Design review of an antibody Fv against a bacterial GIY-YIG nuclease superfamily protein

The surface that the antibody covered on this bacterial GIY-YIG nuclease superfamily protein was largely hydrophobic. It centred on a beta strand with accessible backbone groups, flanked by aliphatic and aromatic side chains from a second strand and nearby helices.

Target sequence: MLLQVSMMYVYILKSLKIPERYYVGSTHDLKRRLKEHNAGYSHHTNRYKPWRIELYLGFTDERKARKFETYLKSGSGRAFAKMHF

Starting Fv: VH: EVQLLESGGGVVQPGGSLRLSCAASGFTFSNYSMNWVRQAPGRGLEWVSAITFILDLTYYADSVKGRFTISRDNSKNTLYLQMNSLRAEDTAVYYCAKSNYPEEFVLALQAMDYWGQGTLVTVSS VL: DIVMTQSPLSLPVTPGEPASISCRSSQSLVLMPGITLLDWYLQKPGQSPQLLIYLVSNRASGVPDRFSGSGSGTDFTLKISRVEAEDVGVYYCMQSLLGSITFGQGTRLEIK

In silico complex, binder last:
Amino acid sequence: MLLQVSMMYVYILKSLKIPERYYVGSTHDLKRRLKEHNAGYSHHTNRYKPWRIELYLGFTDERKARKFETYLKSGSGRAFAKMHF
Amino acid sequence: EVQLLESGGGVVQPGGSLRLSCAASGFTFSNYSMNWVRQAPGRGLEWVSAITFILDLTYYADSVKGRFTISRDNSKNTLYLQMNSLRAEDTAVYYCAKSNYPEEFVLALQAMDYWGQGTLVTVSS
Amino acid sequence: DIVMTQSPLSLPVTPGEPASISCRSSQSLVLMPGITLLDWYLQKPGQSPQLLIYLVSNRASGVPDRFSGSGSGTDFTLKISRVEAEDVGVYYCMQSLLGSITFGQGTRLEIK
């Protein structure tokens, strides 16, 4: 699947353990990255595993993906994400 | 050529169940998110549910949450909608619709570029 | 839920003349700069809906250039520069901002 491999995804995780907890990240491979989070391979997300992906956006332009990820990690972006999820 | 064909509609009593199917062809089904949209007779469009192509994430309109379940079988190029606890207000033509890709990005929920012909569901005593 | 309000709900038009349909959302549809999640559909009599415009102003494949879309965060317009008989039907705007999809009530375009 050529289109999937060429995308940079920005994603929002919601904790299944503590539903109020969200995490924003980016990856080229959503399935692999979700497995890593749920296996405890990430210090930022290990405490509140397991996680599910609440939403994702895929970008062909990695610079746009990084701008969006940065926004979602800011105070304004986290307020936006919390209001809409 | 993209084709979507819904089936499984019919007449059912309130409280009953029905399962809709949508057979897809003419595109790589596993690469696209899919949607159900309904239209009550003489009324406007109402989105019902979507399922993403990555990780099969599911989304539902509030009016159907807990009663309807969207699913897909990529090996059969088929989208499903399991409808339980049906009510009179669920009476509608149900359309299957394929999500579109904008050139620069992919969203979980996005525009629907191809639609099936619809299948009628009638919920009446 | 984001409420989508269309006006007018009924639009009789003389062939060859312009038409304009308004859609207003109860909150901003901007996801990020350059990405505003507003689409337009046409349902011709007896047919399934078809995509006309996506992301405010992009024409879908096969849509004539007499159709154009514009707008900003909450206020959007679909314009037809010269209405033809084949343009008859119901026009819907749609939002897909994170978490749900909602349609406007529809605008019925008819030839006078």

Nothing was tested at the bench, so all structures and effects on binding described here are computed predictions. H: and L: mark the antibody's heavy and light chains, target residues have no prefix, and numbering is sequential along each chain.

At the start, CDR-H2 covered Tyr56 and its neighbours Tyr9, Leu30, Lys31 and Ile53. CDR-H3 followed the central strand, pairing its backbone with Gly58 and Thr60. The light chain reached a hydrophobic patch that included Leu55, Leu57, Phe68, Phe80 and Phe85. Each mutant was made from the parent sequence, meaning the best design up to that point, and compared with it.

H:I54F/H:L57M/H:Y59W/H:E103T was predicted to weaken binding greatly. In the parent, H:Ile54 and H:Leu57 both lay against Tyr56, H:Tyr59 hydrogen-bonded to the Glu54 backbone, and H:Glu103 only grazed Thr60. The mutant could not be placed reliably, so crowding of CDR-H2 by the two larger aromatics was only a possible cause.

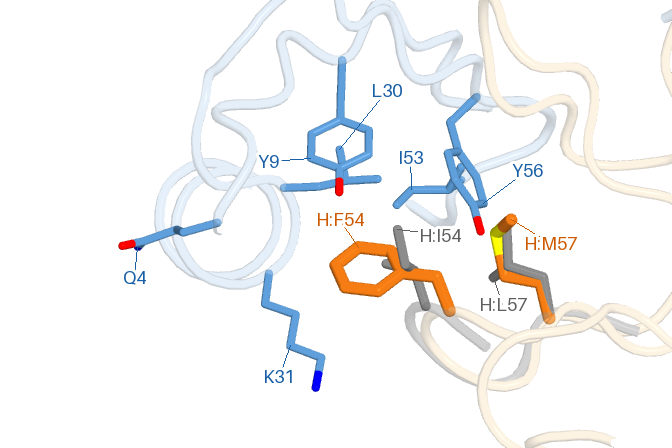
H:I54F/H:L57M is shown near Tyr9, Leu30, Ile53 and Tyr56, with old side chains in gray, new ones in orange and target residues in blue. The close-ups each come from a single predicted structure, whose polar contacts are dashed; the discussion ignores those that don't recur across predictions.

H:I54L/H:Y59N/H:F105Y/L:L98V was inferior by the score, and its position on the target was uncertain. H:Ile54 had fitted among Tyr9, Leu30 and Tyr56, H:Phe105 against Phe59, and L:Leu98 among Leu55, Phe80 and Phe85. The shorter valine may have underfilled that last site, while asparagine may have fallen short of Glu54.

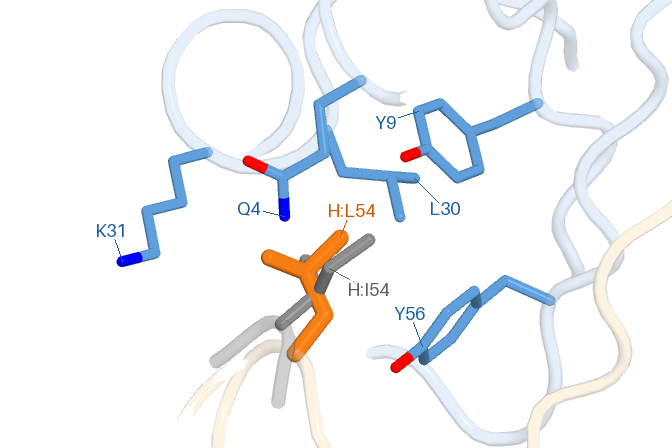
H:I54L is shown with Tyr9, Leu30 and Tyr56.

The mutant H:L55Q/H:V106Y/L:Q27Y was predicted to impair binding. H:Leu55 had rested on Lys31 and Ile53, H:Val106 had touched Met7 while pairing with Gly58, and L:Gln27 had scarcely reached His84. No dependable pose emerged, but a bulky ring at H:106 could have disturbed the backbone pairing.

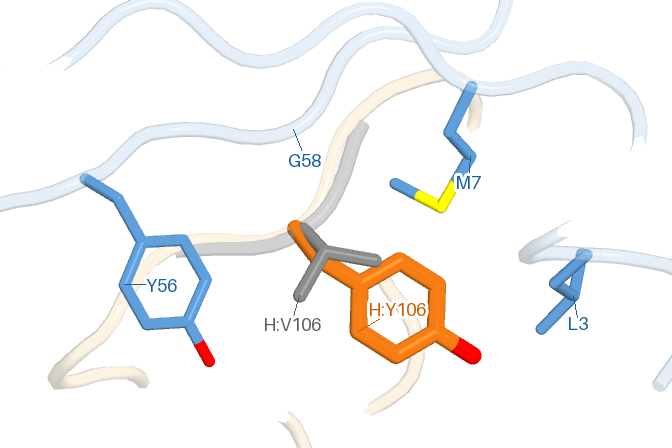
H:V106Y is shown beside Met7, Tyr56 and Gly58.

With H:N31Q/L:M32K/L:L98F, binding was predicted to weaken sharply. H:Asn31 had no persistent contact, whereas L:Met32 had lain against Phe59 and Phe68, an unfavourable setting for a charged lysine. Phenylalanine may also have been too large for the L:Leu98 site, although the complex was too uncertain to confirm either idea.

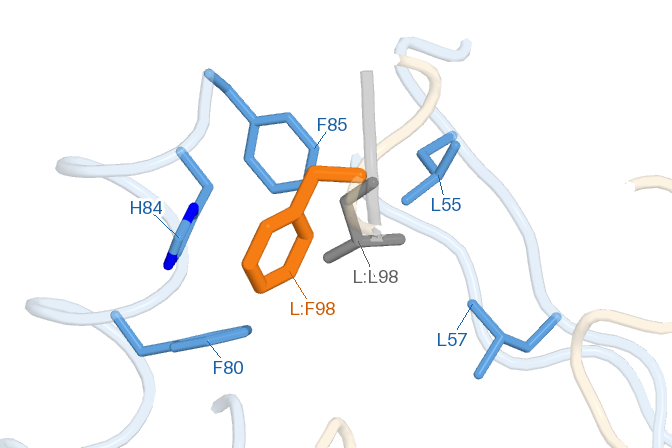
L:L98F is laid onto the parent pose among Leu55, Leu57, Phe80 and Phe85.

By the score, H:L55F/H:L57Q/H:F105I/L:L97V was inferior to the parent sequence. It replaced both leucines touching Ile53, the ring against Phe59, and a leucine that brushed Phe80 and His84. The new contacts were unresolved, but poorer packing on Ile53 or Phe59 was plausible.

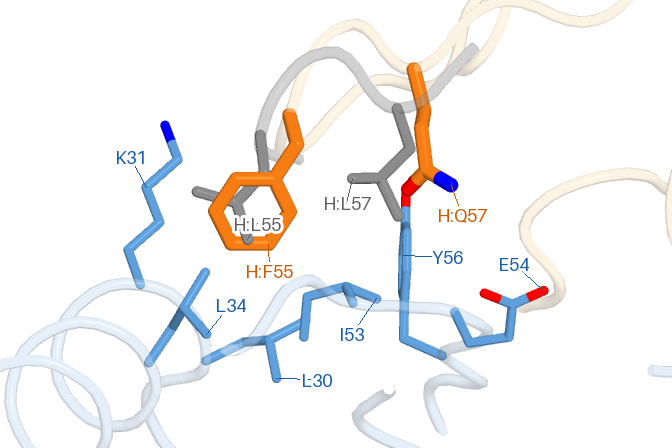
H:L55F/H:L57Q is shown with Leu30, Lys31, Ile53 and Tyr56.

H:I54T/H:Y101F/H:L107F/H:A108L was predicted to weaken binding and gave no reliable complex. H:Tyr101 had contacted Leu3, H:Leu107 had contacted Leu57, and H:Ala108 had lightly touched Leu55 and Tyr56. Threonine offered the H:54 site less hydrophobic surface, and leucine at H:108 may have lacked room beside the strand.

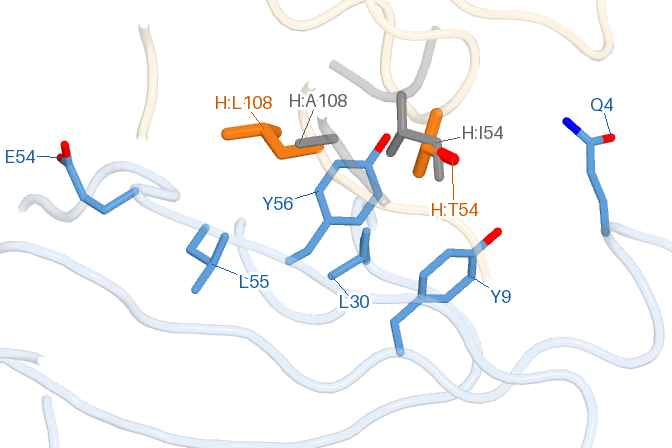
H:I54T/H:A108L is shown near Tyr9, Leu30, Leu55 and Tyr56.

The combination H:I54D/H:Y59H/H:Y101F/H:E103T was inferior by the score. Aspartate put a charge where isoleucine had met Tyr9, Leu30 and Tyr56, and histidine may have missed the hydrogen bond to Glu54. Without a trustworthy pose, neither explanation could be checked.

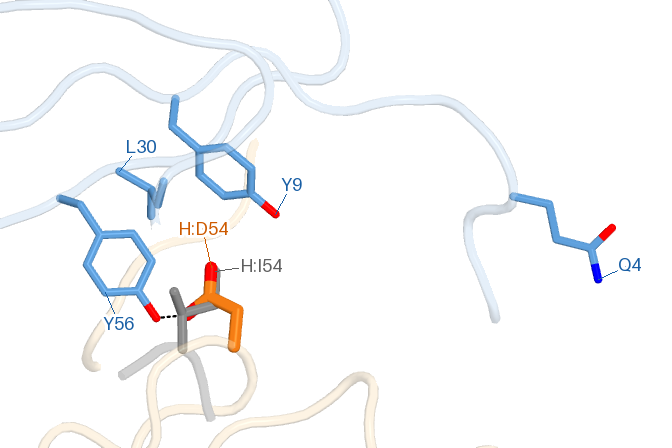
H:I54D is shown among Gln4, Tyr9, Leu30 and Tyr56.

H:S30D/H:L57Y/L:L31P was predicted to impair binding severely, and its placement was unsettled. H:Ser30 had made no lasting contact, but L:Leu31 had bridged Leu57, Phe68 and Phe80. Proline probably gave up that packing and may have reshaped CDR-L1, while tyrosine added bulk beside Ile53 and Tyr56. The starting Fv remained the parent sequence.

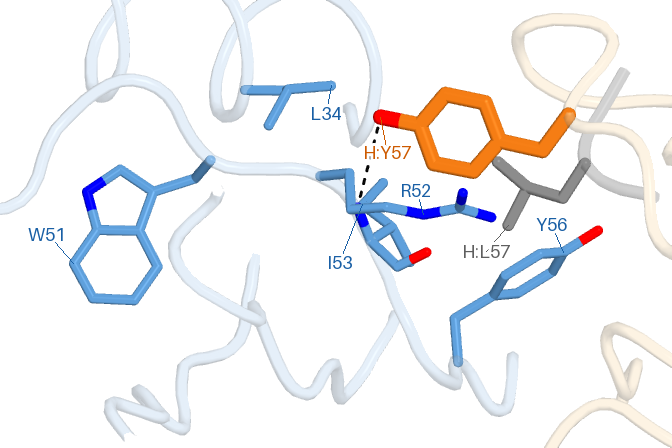
H:L57Y is shown with Leu34, Trp51, Ile53 and Tyr56.

H:S33N/H:E103Y/H:V106Q/H:A108S was predicted to strengthen binding and became the parent sequence. Where alanine had only brushed the strand, H:Ser108 hydrogen-bonded to the Tyr56 backbone. H:Gln106 kept valine's contact with Met7 and its backbone pairing with Gly58. H:Asn33 stayed marginal at Tyr56, and H:Tyr103 lightly touched Leu3 and Met7 as well as Thr60. A small hydroxyl side chain suits an exposed backbone group, so the new bond was a plausible source of the gain, though no substitution was tested separately.

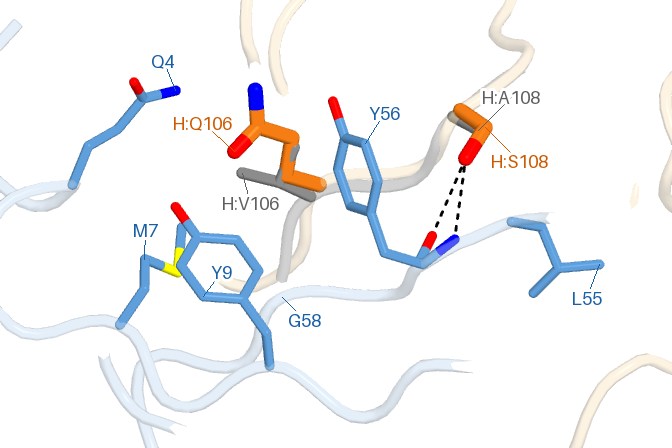
H:V106Q/H:A108S is shown with Met7, Tyr9, Tyr56 and Gly58.

Against this parent, H:E104M/H:L107W/L:L97H was far inferior by the score. H:Glu104 had paired with the Thr60 backbone, H:Leu107 had covered Leu57, and L:Leu97 had come to rest on His84. Tryptophan may have been too large to lie along the strand, but no credible pose was available to show it.

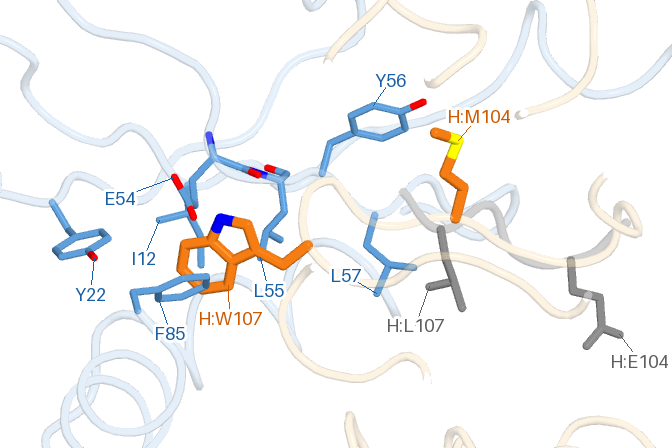
H:E104M/H:L107W is overlaid on the parent pose, with Leu55, Tyr56, Leu57 and Phe85 drawn.

H:F53R/H:L57F/H:Y103W/H:Q106N was predicted to weaken binding greatly and could not be positioned with confidence. H:Phe53 and H:Tyr103 had made little or no contact. Likelier causes were a rigid ring replacing leucine against Ile53 and Tyr56, or the shorter amide at H:106 losing its reach to Met7.

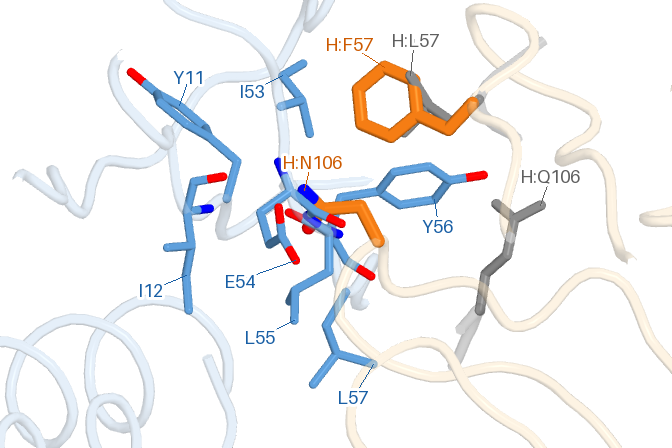
H:L57F/H:Q106N is laid onto the parent pose, with Ile53, Glu54, Leu55 and Tyr56 drawn.

The single substitution H:L107F was predicted to improve binding and was carried forward. Leucine had contacted Leu57 alone, whereas phenylalanine spanned Leu57 and Phe59, apparently covering more of the hydrophobic strand. Its earlier appearance in an inferior mutant therefore probably reflected the accompanying substitutions or the different parent.

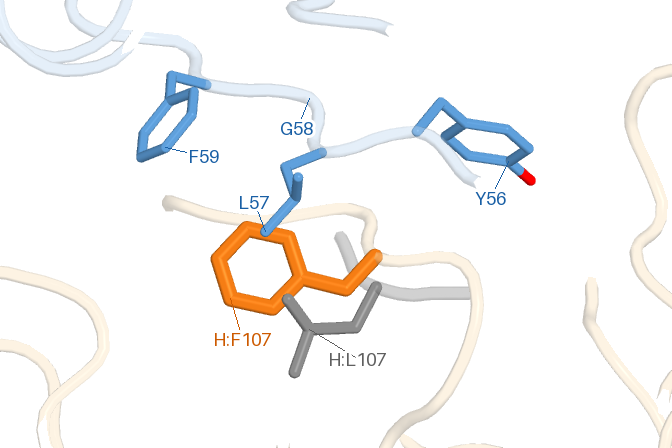
H:L107F is shown along Tyr56, Leu57, Gly58 and Phe59.

For H:N33Y/H:T52V/H:E104V/L:V30T, the prediction was greatly impaired binding. H:Thr52 had leaned on Tyr56, H:Asn33 had grazed it, and L:Val30 had grazed Phe80. Tyrosine might have crowded Tyr56, or valine at H:104 might have disturbed the pairing with Thr60, but the uncertain pose left the cause open.

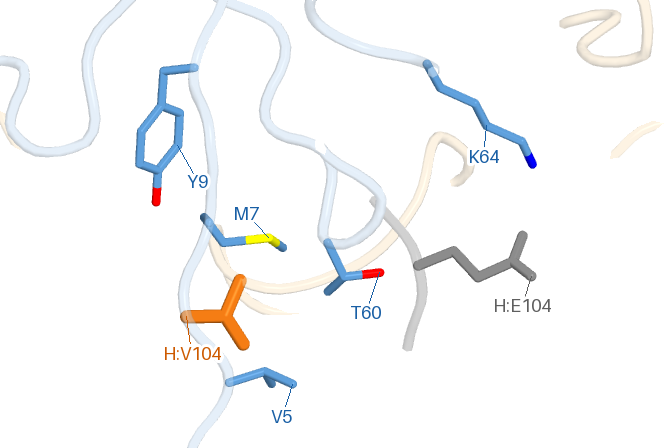
H:E104V is overlaid on the parent pose near Met7, Thr60 and Lys64.

H:F105Y/L:L97F/L:G99T was superior by the score and became the parent sequence. L:Phe97 lay against both Phe80 and His84, where leucine had engaged only His84, and L:Thr99 packed against Leu55, which glycine had hardly reached. H:Tyr105 preserved the contact with Phe59. Elsewhere, H:Tyr101 gained contact with Met7, and H:Gln106 lost a hydrogen bond to Tyr9. Fuller coverage by CDR-L3 seemed the likeliest benefit, although the three effects were not separated.

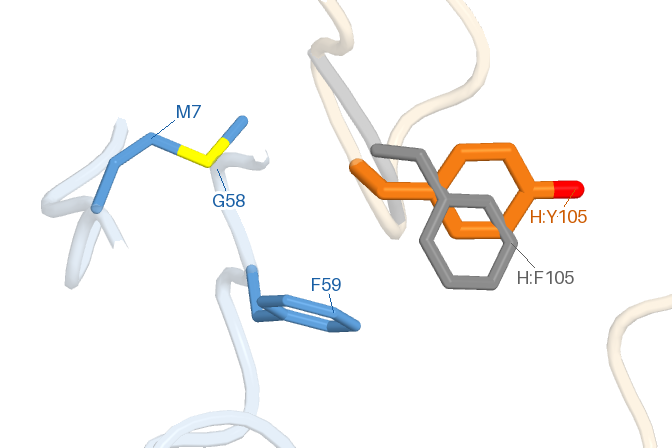
H:F105Y is shown beside Met7, Gly58 and Phe59.

H:L55D/H:Y59N/L:F97L/L:T99S was far inferior by the score, with no dependable pose. It introduced a charge where H:Leu55 had packed against Leu30 and Lys31, and removed the tyrosine bonded to Glu54. It also trimmed the side chains covering Phe80, His84 and Leu55, so losses in both chains may have added up.

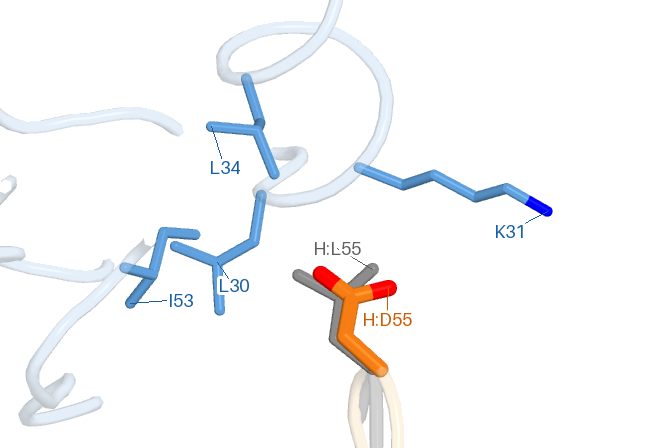
H:L55D is laid onto the parent pose near Leu30, Lys31, Leu34 and Ile53.

The best design overall carried H:S33N/H:E103Y/H:F105Y/H:V106Q/H:L107F/H:A108S/L:L97F/L:G99T. It was far superior to the starting Fv by the score, and its interface was predicted with confidence.

Final Fv: VH: EVQLLESGGGVVQPGGSLRLSCAASGFTFSNYNMNWVRQAPGRGLEWVSAITFILDLTYYADSVKGRFTISRDNSKNTLYLQMNSLRAEDTAVYYCAKSNYPYEYQFSLQAMDYWGQGTLVTVSS VL: DIVMTQSPLSLPVTPGEPASISCRSSQSLVLMPGITLLDWYLQKPGQSPQLLIYLVSNRASGVPDRFSGSGSGTDFTLKISRVEAEDVGVYYCMQSFLTSITFGQGTRLEIK

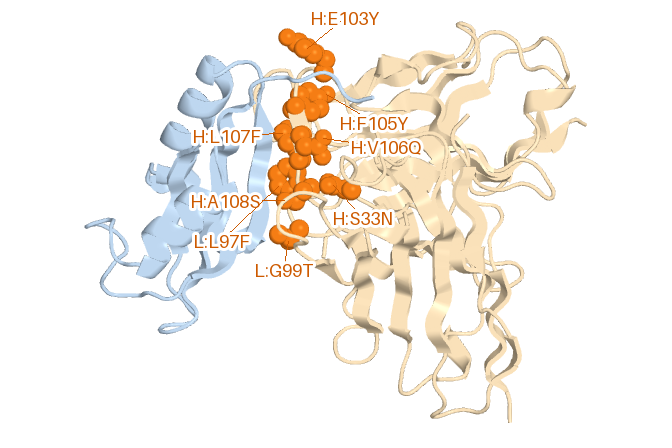
The whole final complex is shown with the target in pale blue, the antibody in pale orange and side chains that differ from the start as orange spheres.

The predictions favored a CDR-H3 that followed the target strand, with backbone hydrogen bonds from H:104, H:106 and H:108 to Thr60, Gly58 and Tyr56. Phenylalanine at H:107, across Leu57 and Phe59, was the only individually isolated gain. The favored combinations also had an aromatic ring at H:105, glutamine at H:106 and a small hydrogen-bonding serine at H:108. On one flank, they kept aliphatic residues at H:54, H:55 and H:57, threonine at H:52 and tyrosine at H:59. On the other, they covered the phenylalanine-rich patch with L:Leu31, L:Met32, L:Phe97 and L:Leu98, adding L:Thr99 against Leu55.

The predictions argued against charges at these hydrophobic contacts, proline at L:31, larger rings in CDR-H2, tryptophan at H:107 and bulk at H:108. Each of those cautions came from a mutant with several substitutions, and both H:L107F and H:F105Y appeared in inferior combinations before entering the best design.